The target is a bacterial ferric uptake regulation protein: MNKDNIIKVLEKSGLHASHHRLKILEFLNDNRVHPSADDIYKNLLTEIPTLSKTTVYNTLKVFLDKKIVSMVTTEDDEIRYDYSEEPHLHFRCKKCGVLYDIFHECDTLKQQEIEGHLITEHYLYFRGICSICRKTKEKE

The starting binder is a nanobody, numbered sequentially along its chain: QVQLVESGGGLVQAGGSLRLSCAASGFVVLLFDMYWYRQAPGKEREWVAAIYPRTDRTEYADSVKGRFTISRDNAKNTVYLQMNSLKPEDTAVYYCYVYNRGHYWGQGTQVTVSA

Backbone model:
Amino acid sequence: MNKDNIIKVLEKSGLHASHHRLKILEFLNDNRVHPSADDIYKNLLTEIPTLSKTTVYNTLKVFLDKKIVSMVTTEDDEIRYDYSEEPHLHFRCKKCGVLYDIFHECDTLKQQEIEGHLITEHYLYFRGICSICRKTKEKE
Amino acid sequence: QVQLVESGGGLVQAGGSLRLSCAASGFVVLLFDMYWYRQAPGKEREWVAAIYPRTDRTEYADSVKGRFTISRDNAKNTVYLQMNSLKPEDTAVYYCYVYNRGHYWGQGTQVTVSA
Repeated sequence: MNKDNIIKVLEKSGLHASHHRLKILEFLNDNRVHPSADDIYKNLLTEIPTLSKTTVYNTLKVFLDKKIVSMVTTEDDEIRYDYSEEPHLHFRCKKCGVLYDIFHECDTLKQQEIEGHLITEHYLYFRGICSICRKTKEKE
Repeated sequence: QVQLVESGGGLVQAGGSLRLSCAASGFVVLLFDMYWYRQAPGKEREWVAAIYPRTDRTEYADSVKGRFTISRDNAKNTVYLQMNSLKPEDTAVYYCYVYNRGHYWGQGTQVTVSA
């Protein structure tokens, strides 16, 4: 993944590729662990000393509105963000703790209406034992 | 592009110590679950230790608990494995591992513990 592709994503969304927009989106692309706004701010402050938390939040709000990023629901209360290239599910291994991205379609996620409710957003989260951990402990 | 480079392996006598390093690039180590695995000749790769994001909570395989310590240096974007009271059974190639929208392994570093 390179800077030119990130610039193209911003431009296709009608956004000027300012320095902070590029860096925030690049950070999300390089760190696929669903960072919070605070994670982004703290780690980019050394590169952009004038960066404010307000700038990060406002930038993320614009990215959400343009569907460049999505919100991720986990066990934490804090809002987390993911770079939205393809629909995917999340799986947490209970043994090793790794949070995987799963690229699998779920029929429930295709429904626009459930019991008369209009579905506008989906958050789906799995827990279990990952393939690596299953192979390591097959003796049991 | 995610890269993991292990170093610090070598030959050591039983009871000795080694410190392994895993220099990471292309992501911020502080934000990730980071792992050490090892593989002895003729055996399957086994988990050794984990360090978790932000809280620095750690976990260890029973075979190494109390002897090995995983840690990290956020300024150097590097994970360490301090191995004390080494035994011949610890002889293996040690691998650093991260999941970042894909599985990434280093090339490994050999640890040999002689009697």

Every structure and outcome here is a computational prediction, and none is a laboratory measurement.

What would you expect from changing D to H at position 33 of the binder, where the CDR1 aspartate only grazes target G97 and V98? Expect stronger predicted binding. H33 packs against both residues, probably because a ring covers this uncharged stretch of strand better than a short carboxylate. This mutant becomes the running best.

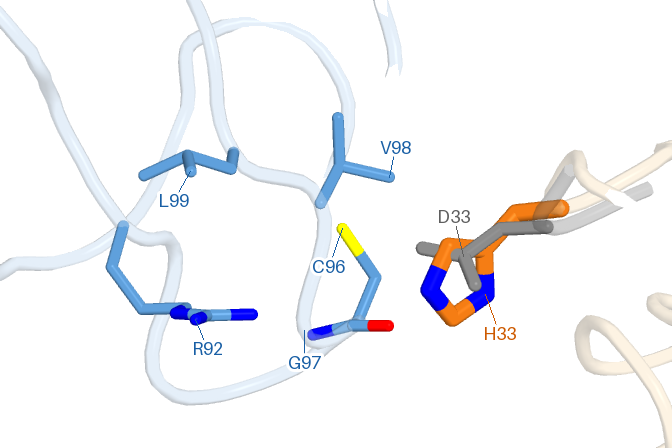
D to H at position 33 near target G97 and V98, with the old side chain gray, the new one orange and target residues blue. Each close-up shows one of several predicted models, with close polar atoms joined by dashes; the text counts only contacts that most of the models share.

Is binding tighter, looser or the same with L to F at position 31 and F to K at position 32? In CDR1, L31 rests on target F27 and D39, and F32 on target N31 and V33. Much looser, by prediction. The mutant has no reliable placement on the target. Crowding at 31 or a charge beside target V33 could be responsible, and neither substitution is kept.

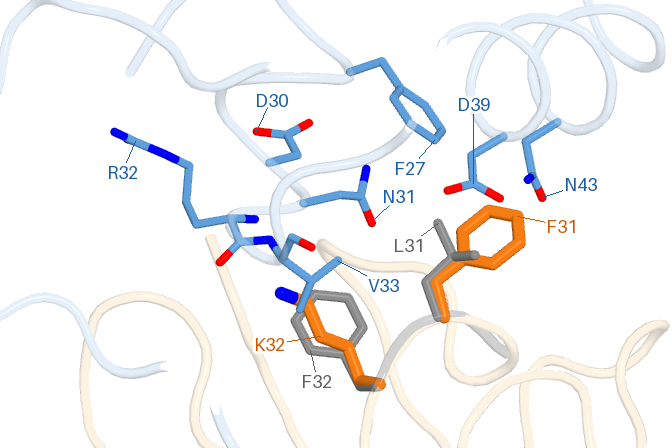
L to F at position 31 and F to K at position 32, overlaid on the earlier pose near target F27, N31, V33 and D39.

How should V to I at position 28 with F to I at position 32 compare with the running best? Binder V28 touches target N31 and N43 and hydrogen-bonds to that N31 through the backbone, while F32 covers target N31 and V33. Predicted binding is greatly impaired, and the mutant is dropped. With no dependable pose to inspect, one can only suspect that a branched chain replaces the flat ring poorly, or that position 28 has little spare room.

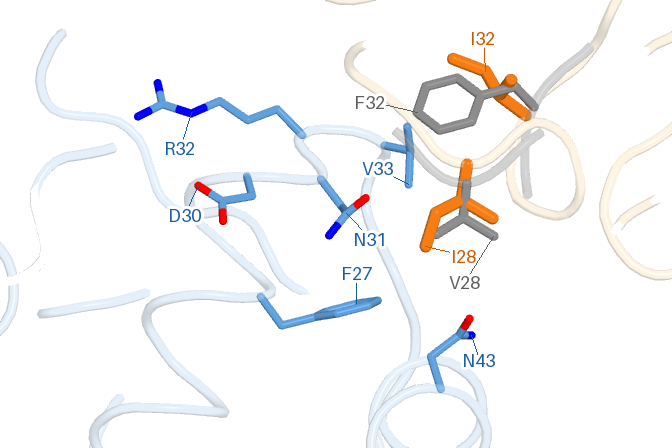
V to I at position 28 and F to I at position 32 near target N31, V33 and N43.

What happens with Y to R at position 35 and Y to F at position 99? Binder Y35 lies on target C96 and V98. In CDR3, Y99 packs on target V98 and Y100 and hydrogen-bonds to the backbone of target D101. Expect weaker binding, and no change to the running best. R35 moves to target I132, and F99 retains only target Y100. The missing hydroxyl plausibly costs the hydrogen bond, though losing the ring at 35 may matter too.

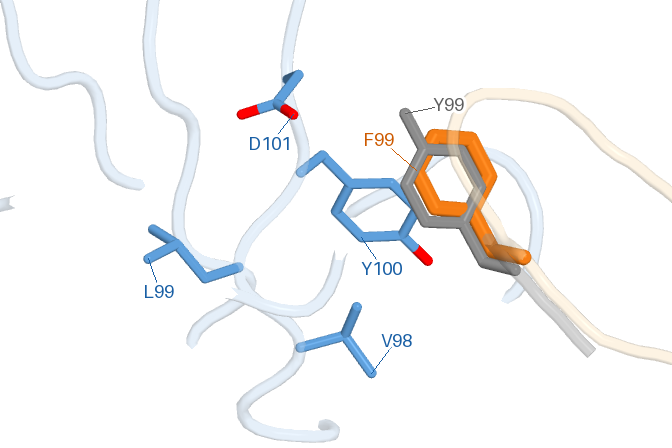
Y to F at position 99 beside target V98, Y100 and D101.

What is your verdict on Y to H at position 35 with N to G at position 100? Binder Y35 contacts target C96 and V98, and N100 in CDR3 hydrogen-bonds to the backbone of target D30 and R32. Far looser in the prediction, so both are discarded. No trustworthy pose emerges. Glycine has no side chain to make those bonds and histidine offers less surface than tyrosine, so either could contribute.

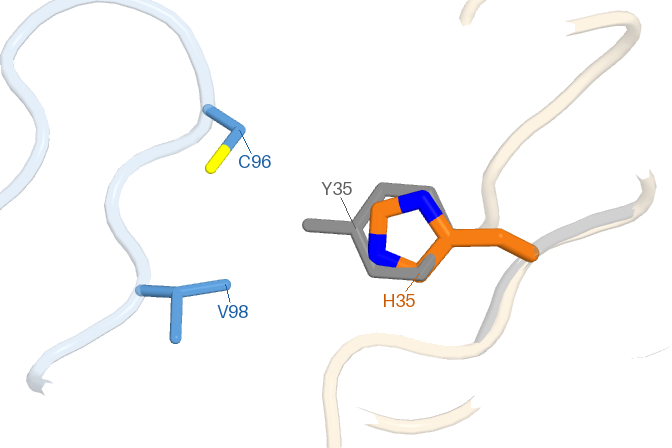
Y to H at position 35, overlaid on the earlier pose near target C96 and V98.

Where does G to P at position 26 with Y to W at position 35 stand against the running best? Binder G26 in CDR1 just brushes target D30, and Y35 sits on target C96 and V98. Predicted binding improves, and both are carried forward. P26 packs on target D30 and W35 on target V98, although binder Y37 loses target I132. Proline may stiffen the loop while tryptophan adds nonpolar surface, but their shares cannot be separated.

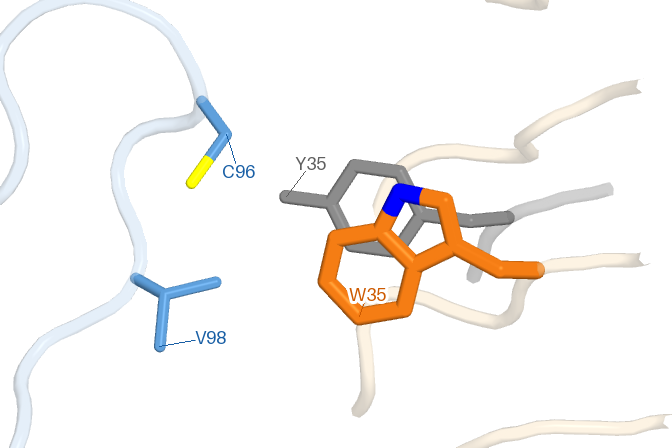
Y to W at position 35 beside target C96 and V98.

What would you expect of F to Q at position 32 with R to E at position 101? Binder F32 contacts target N31 and V33. R101 in CDR3 packs on target R32, D101 and F103, forms a salt bridge with that aspartate and hydrogen-bonds to target S84 and H88, despite the like charge of R32. Expect much weaker binding; the mutant is set aside. E101 gains a salt bridge with target R32 but faces the negative target D101. Q32 keeps only target V33, and binder N100 loses its bond to target D30. The new charge pair apparently cannot repay these losses.

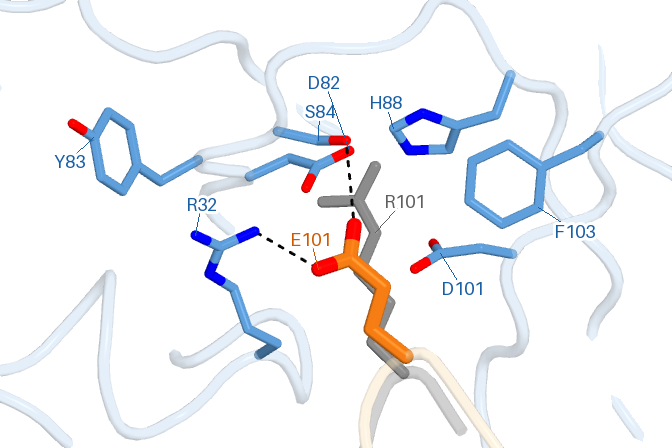
R to E at position 101 among target R32, S84, H88, D101 and F103.

Tighter, looser or the same: L to S at position 30 with Y to W at position 97? Binder L30 in CDR1 has no lasting target contact, while Y97 in CDR3 leans on target I132. Tighter, as modelled, making this the running best. S30 is also free of steady contacts, but W97 and W35 now both reach target I132. Binder H33 switches its hydrogen bond from the backbone of target C96 to that of G97. Fuller coverage of the isoleucine is a plausible reason, though removing an unused leucine could also help.

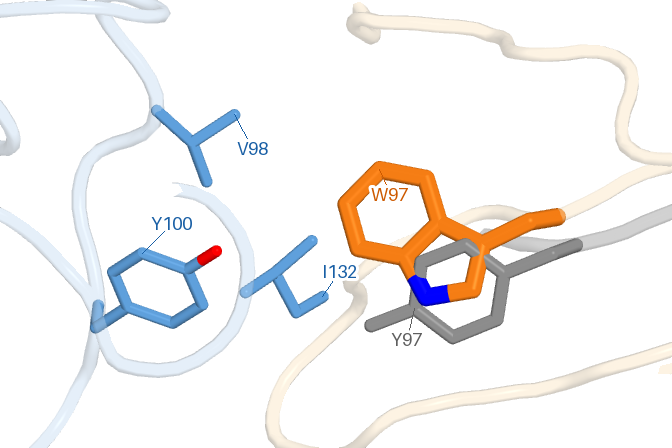
Y to W at position 97 near target V98, Y100 and I132.

How does the running best fare with H to E at position 33 and W to Y at position 97? Binder H33 packs on target G97 and V98 and bonds to the G97 backbone, and W97 touches target I132. Predicted binding is severely impaired, so H33 and W97 stay. E33 contacts target C96 and V98 without the hydrogen bond, Y97 still reaches target I132, and binder Y99 loses its bond to target D101. Since earlier designs tolerate Y97, the acid at 33 is the stronger suspect, in line with the gain on replacing aspartate there.

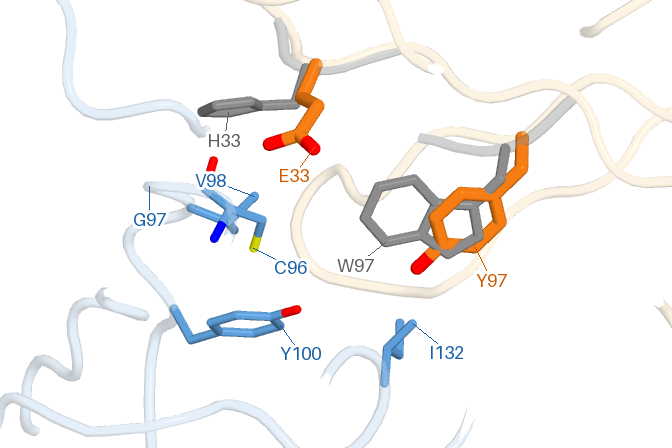
H to E at position 33 and W to Y at position 97 near target C96, G97, V98 and I132.

What should follow from L to Y at position 31 and R to K at position 101? Binder L31 touches target F27 and D39. Besides packing on target R32 and F103, R101 now forms salt bridges with target D82 and D101 and bonds to target H88. Expect weaker binding, and neither is adopted. The pose shifts, and Y31 gives up target F27 while gaining a hydrogen bond to target N43. K101 keeps the packing but loses both salt bridges and the hydrogen bond, suggesting that charge alone cannot replace arginine's broad, branched tip.

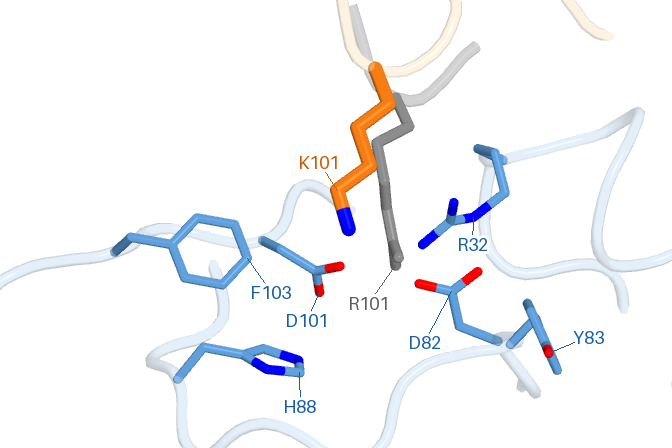
R to K at position 101 among target R32, D82, H88, D101 and F103.

How would you judge R to I at position 54 with Y to W at position 99? Binder R54 in CDR2 pairs with target D39 near the like-charged target R80, and Y99 contacts target V98, Y100 and the D101 backbone. The predicted binding is far looser, and the mutant is dropped. I54 has no stable contact, while W99 packs on target Y100 and I132 without the hydrogen bond. Losing two polar anchors together probably outweighs the added nonpolar surface.

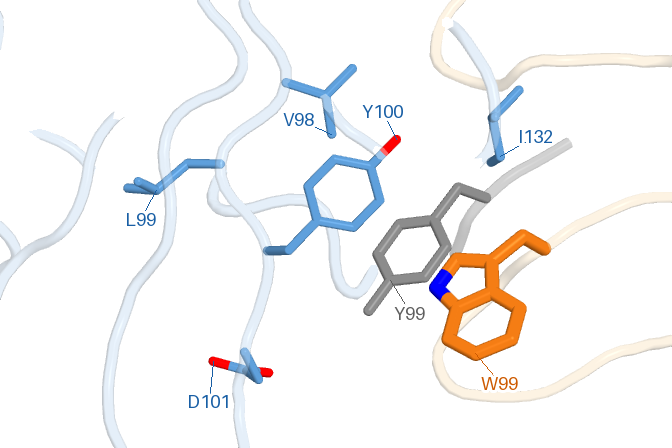
Y to W at position 99 near target V98, Y100, D101 and I132.

Relative to the running best, what comes of R to H at position 54 and R to N at position 101? Binder R54 pairs with target D39, and R101 with target D82 and D101. Predicted binding is impaired, so both arginines remain. In a shifted pose, H54 hardly reaches target D39 and N101 retains only packing on target R32. These shorter, largely neutral side chains seem unable to engage the aspartates.

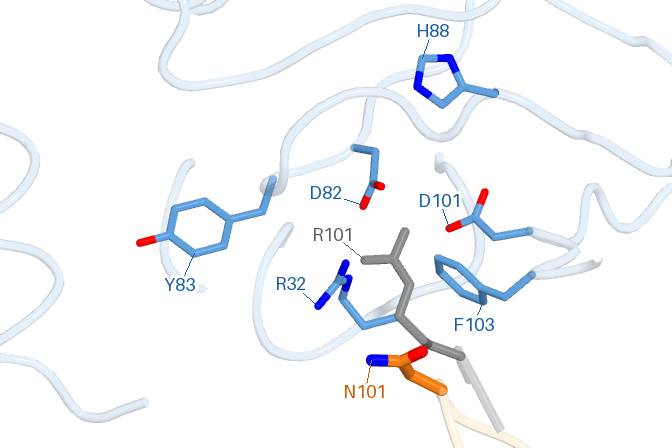
R to N at position 101 near target R32, D82, H88 and D101.

What would you expect from P to W at position 26 and N to S at position 100? Binder P26 packs on target D30, and N100 bonds to the backbone of target D30 and R32. Expect weaker binding, leaving the running best unchanged. W26 only skims target D30 despite its size. S100 barely reaches target R32 and makes neither hydrogen bond, perhaps because serine is too short.

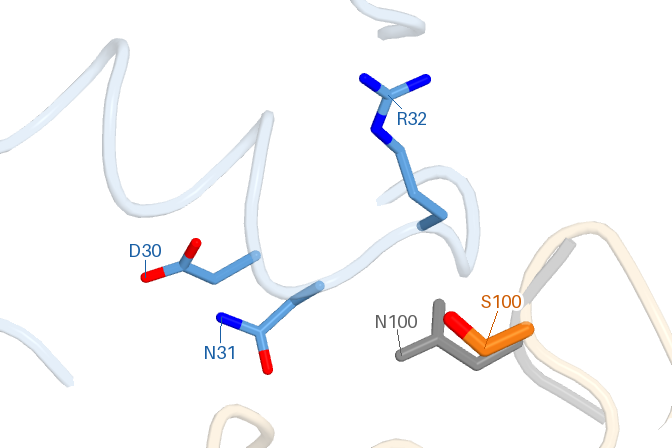
N to S at position 100 beside target D30, N31 and R32.

Is binding tighter, looser or the same with P to G at position 26 and W to Y at position 35? Binder P26 contacts target D30, and W35 now spans target C96 and I132. Looser, by prediction, so proline and tryptophan stay. G26 scarcely touches target D30. Y35 bonds to the target C96 backbone but leaves target I132 to binder Y37. Reversing the pair supports its earlier benefit, probably from packing, without showing which member matters more.

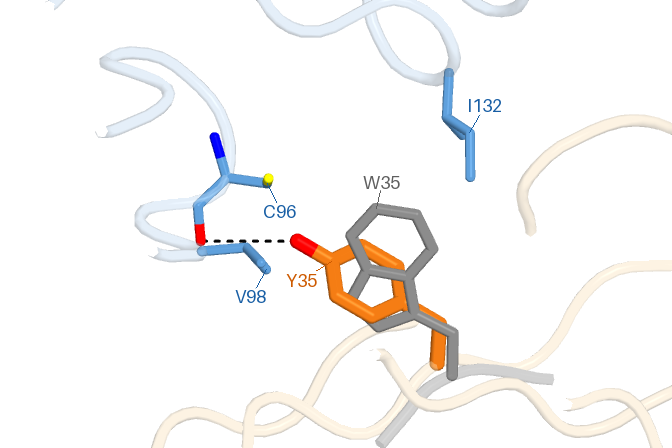
W to Y at position 35 near target C96, V98 and I132.

How should Y to F at position 52 with R to D at position 101 compare with the running best? Binder Y52 in CDR2 grazes target C96, while R101 engages target R32, D82, H88, D101 and F103. Predicted binding is greatly impaired, and neither is kept. The mutant finds no convincing pose. An acid beside two target aspartates is the likelier cause, echoing the glutamate mutant, though position 52 is not cleared.

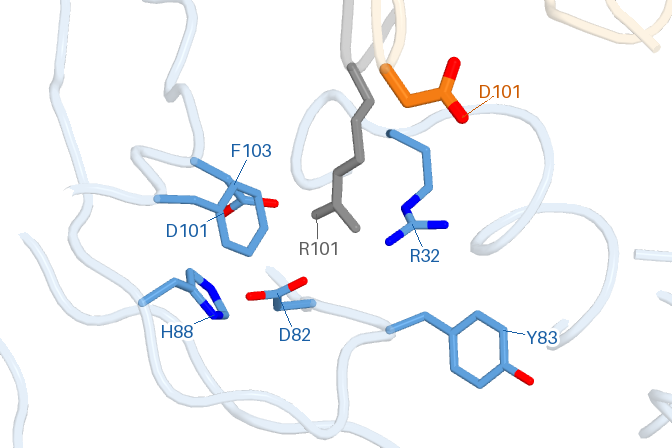
R to D at position 101 near target R32, D82, H88, D101 and F103.

What happens with L to Q at position 31 and Y to W at position 52? Binder L31 rests on target F27 and D39, and Y52 lightly touches target C96. Expect much weaker binding; the mutant is discarded. Its placement is too uncertain for contacts to explain the result, though a polar amide may suit target F27 poorly and tryptophan may crowd its neighbors.

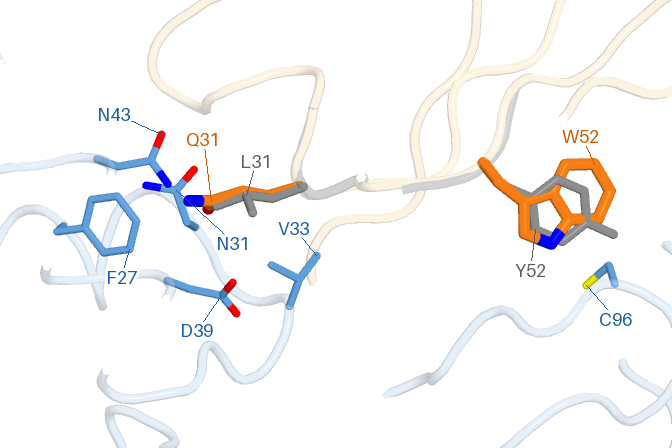
L to Q at position 31 and Y to W at position 52, overlaid on the earlier pose near target F27, D39 and C96.

What is your verdict on L to I at position 31 with F to H at position 32? Binder L31 contacts target F27 and D39, and F32 contacts target N31 and V33. Tighter, as modelled, and both are kept. I31 adds target N31, V33 and P35 to leucine's contacts, while H32 preserves those of phenylalanine. Binder V28 also reaches target F27, and S30 hydrogen-bonds to target N43. Isoleucine's branching seems to fit this patch, with histidine maintaining a flat ring alongside, but neither is tested alone.

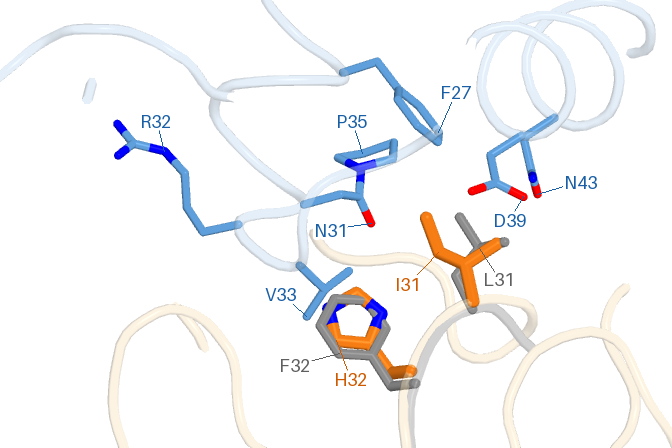
L to I at position 31 and F to H at position 32 among target F27, N31, V33, P35 and D39.

That mutant is the overall best, with a confidently modelled interface and predicted binding far stronger than the start's: QVQLVESGGGLVQAGGSLRLSCAASPFVVSIHHMWWYRQAPGKEREWVAAIYPRTDRTEYADSVKGRFTISRDNAKNTVYLQMNSLKPEDTAVYYCWVYNRGHYWGQGTQVTVSA

It carries P26, S30, I31, H32, H33, W35 and W97 in place of the original residues.

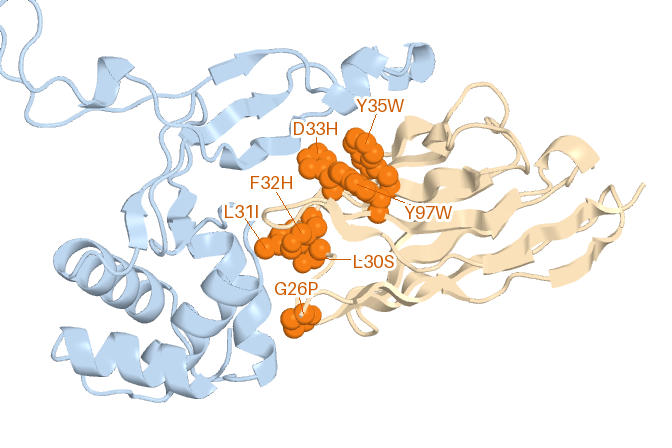
The final complex, with the target pale blue, the binder pale orange and side chains that differ from the start as orange spheres.

Most substitutions come in pairs, so the preferences at single positions are largely inferred. The predictions favor a compact, branched hydrophobe at binder position 31 against target F27, V33 and P35, with a flat ring at 32 and proline at 26. They favor histidine at 33 over target G97 and V98, and tryptophans at 35 and 97 around target I132.

The favored polar anchors are binder Y99 and N100, which bond to the target backbone, R54 opposite target D39, and R101 opposite target D82 and D101. In the final model, binder W47 and E59 also meet target K139. The predictions argue against acids at 33 or 101, aromatic or polar replacements at 31, and substitutions that sacrifice the arginine salt bridges or the hydrogen bonds from 99 and 100.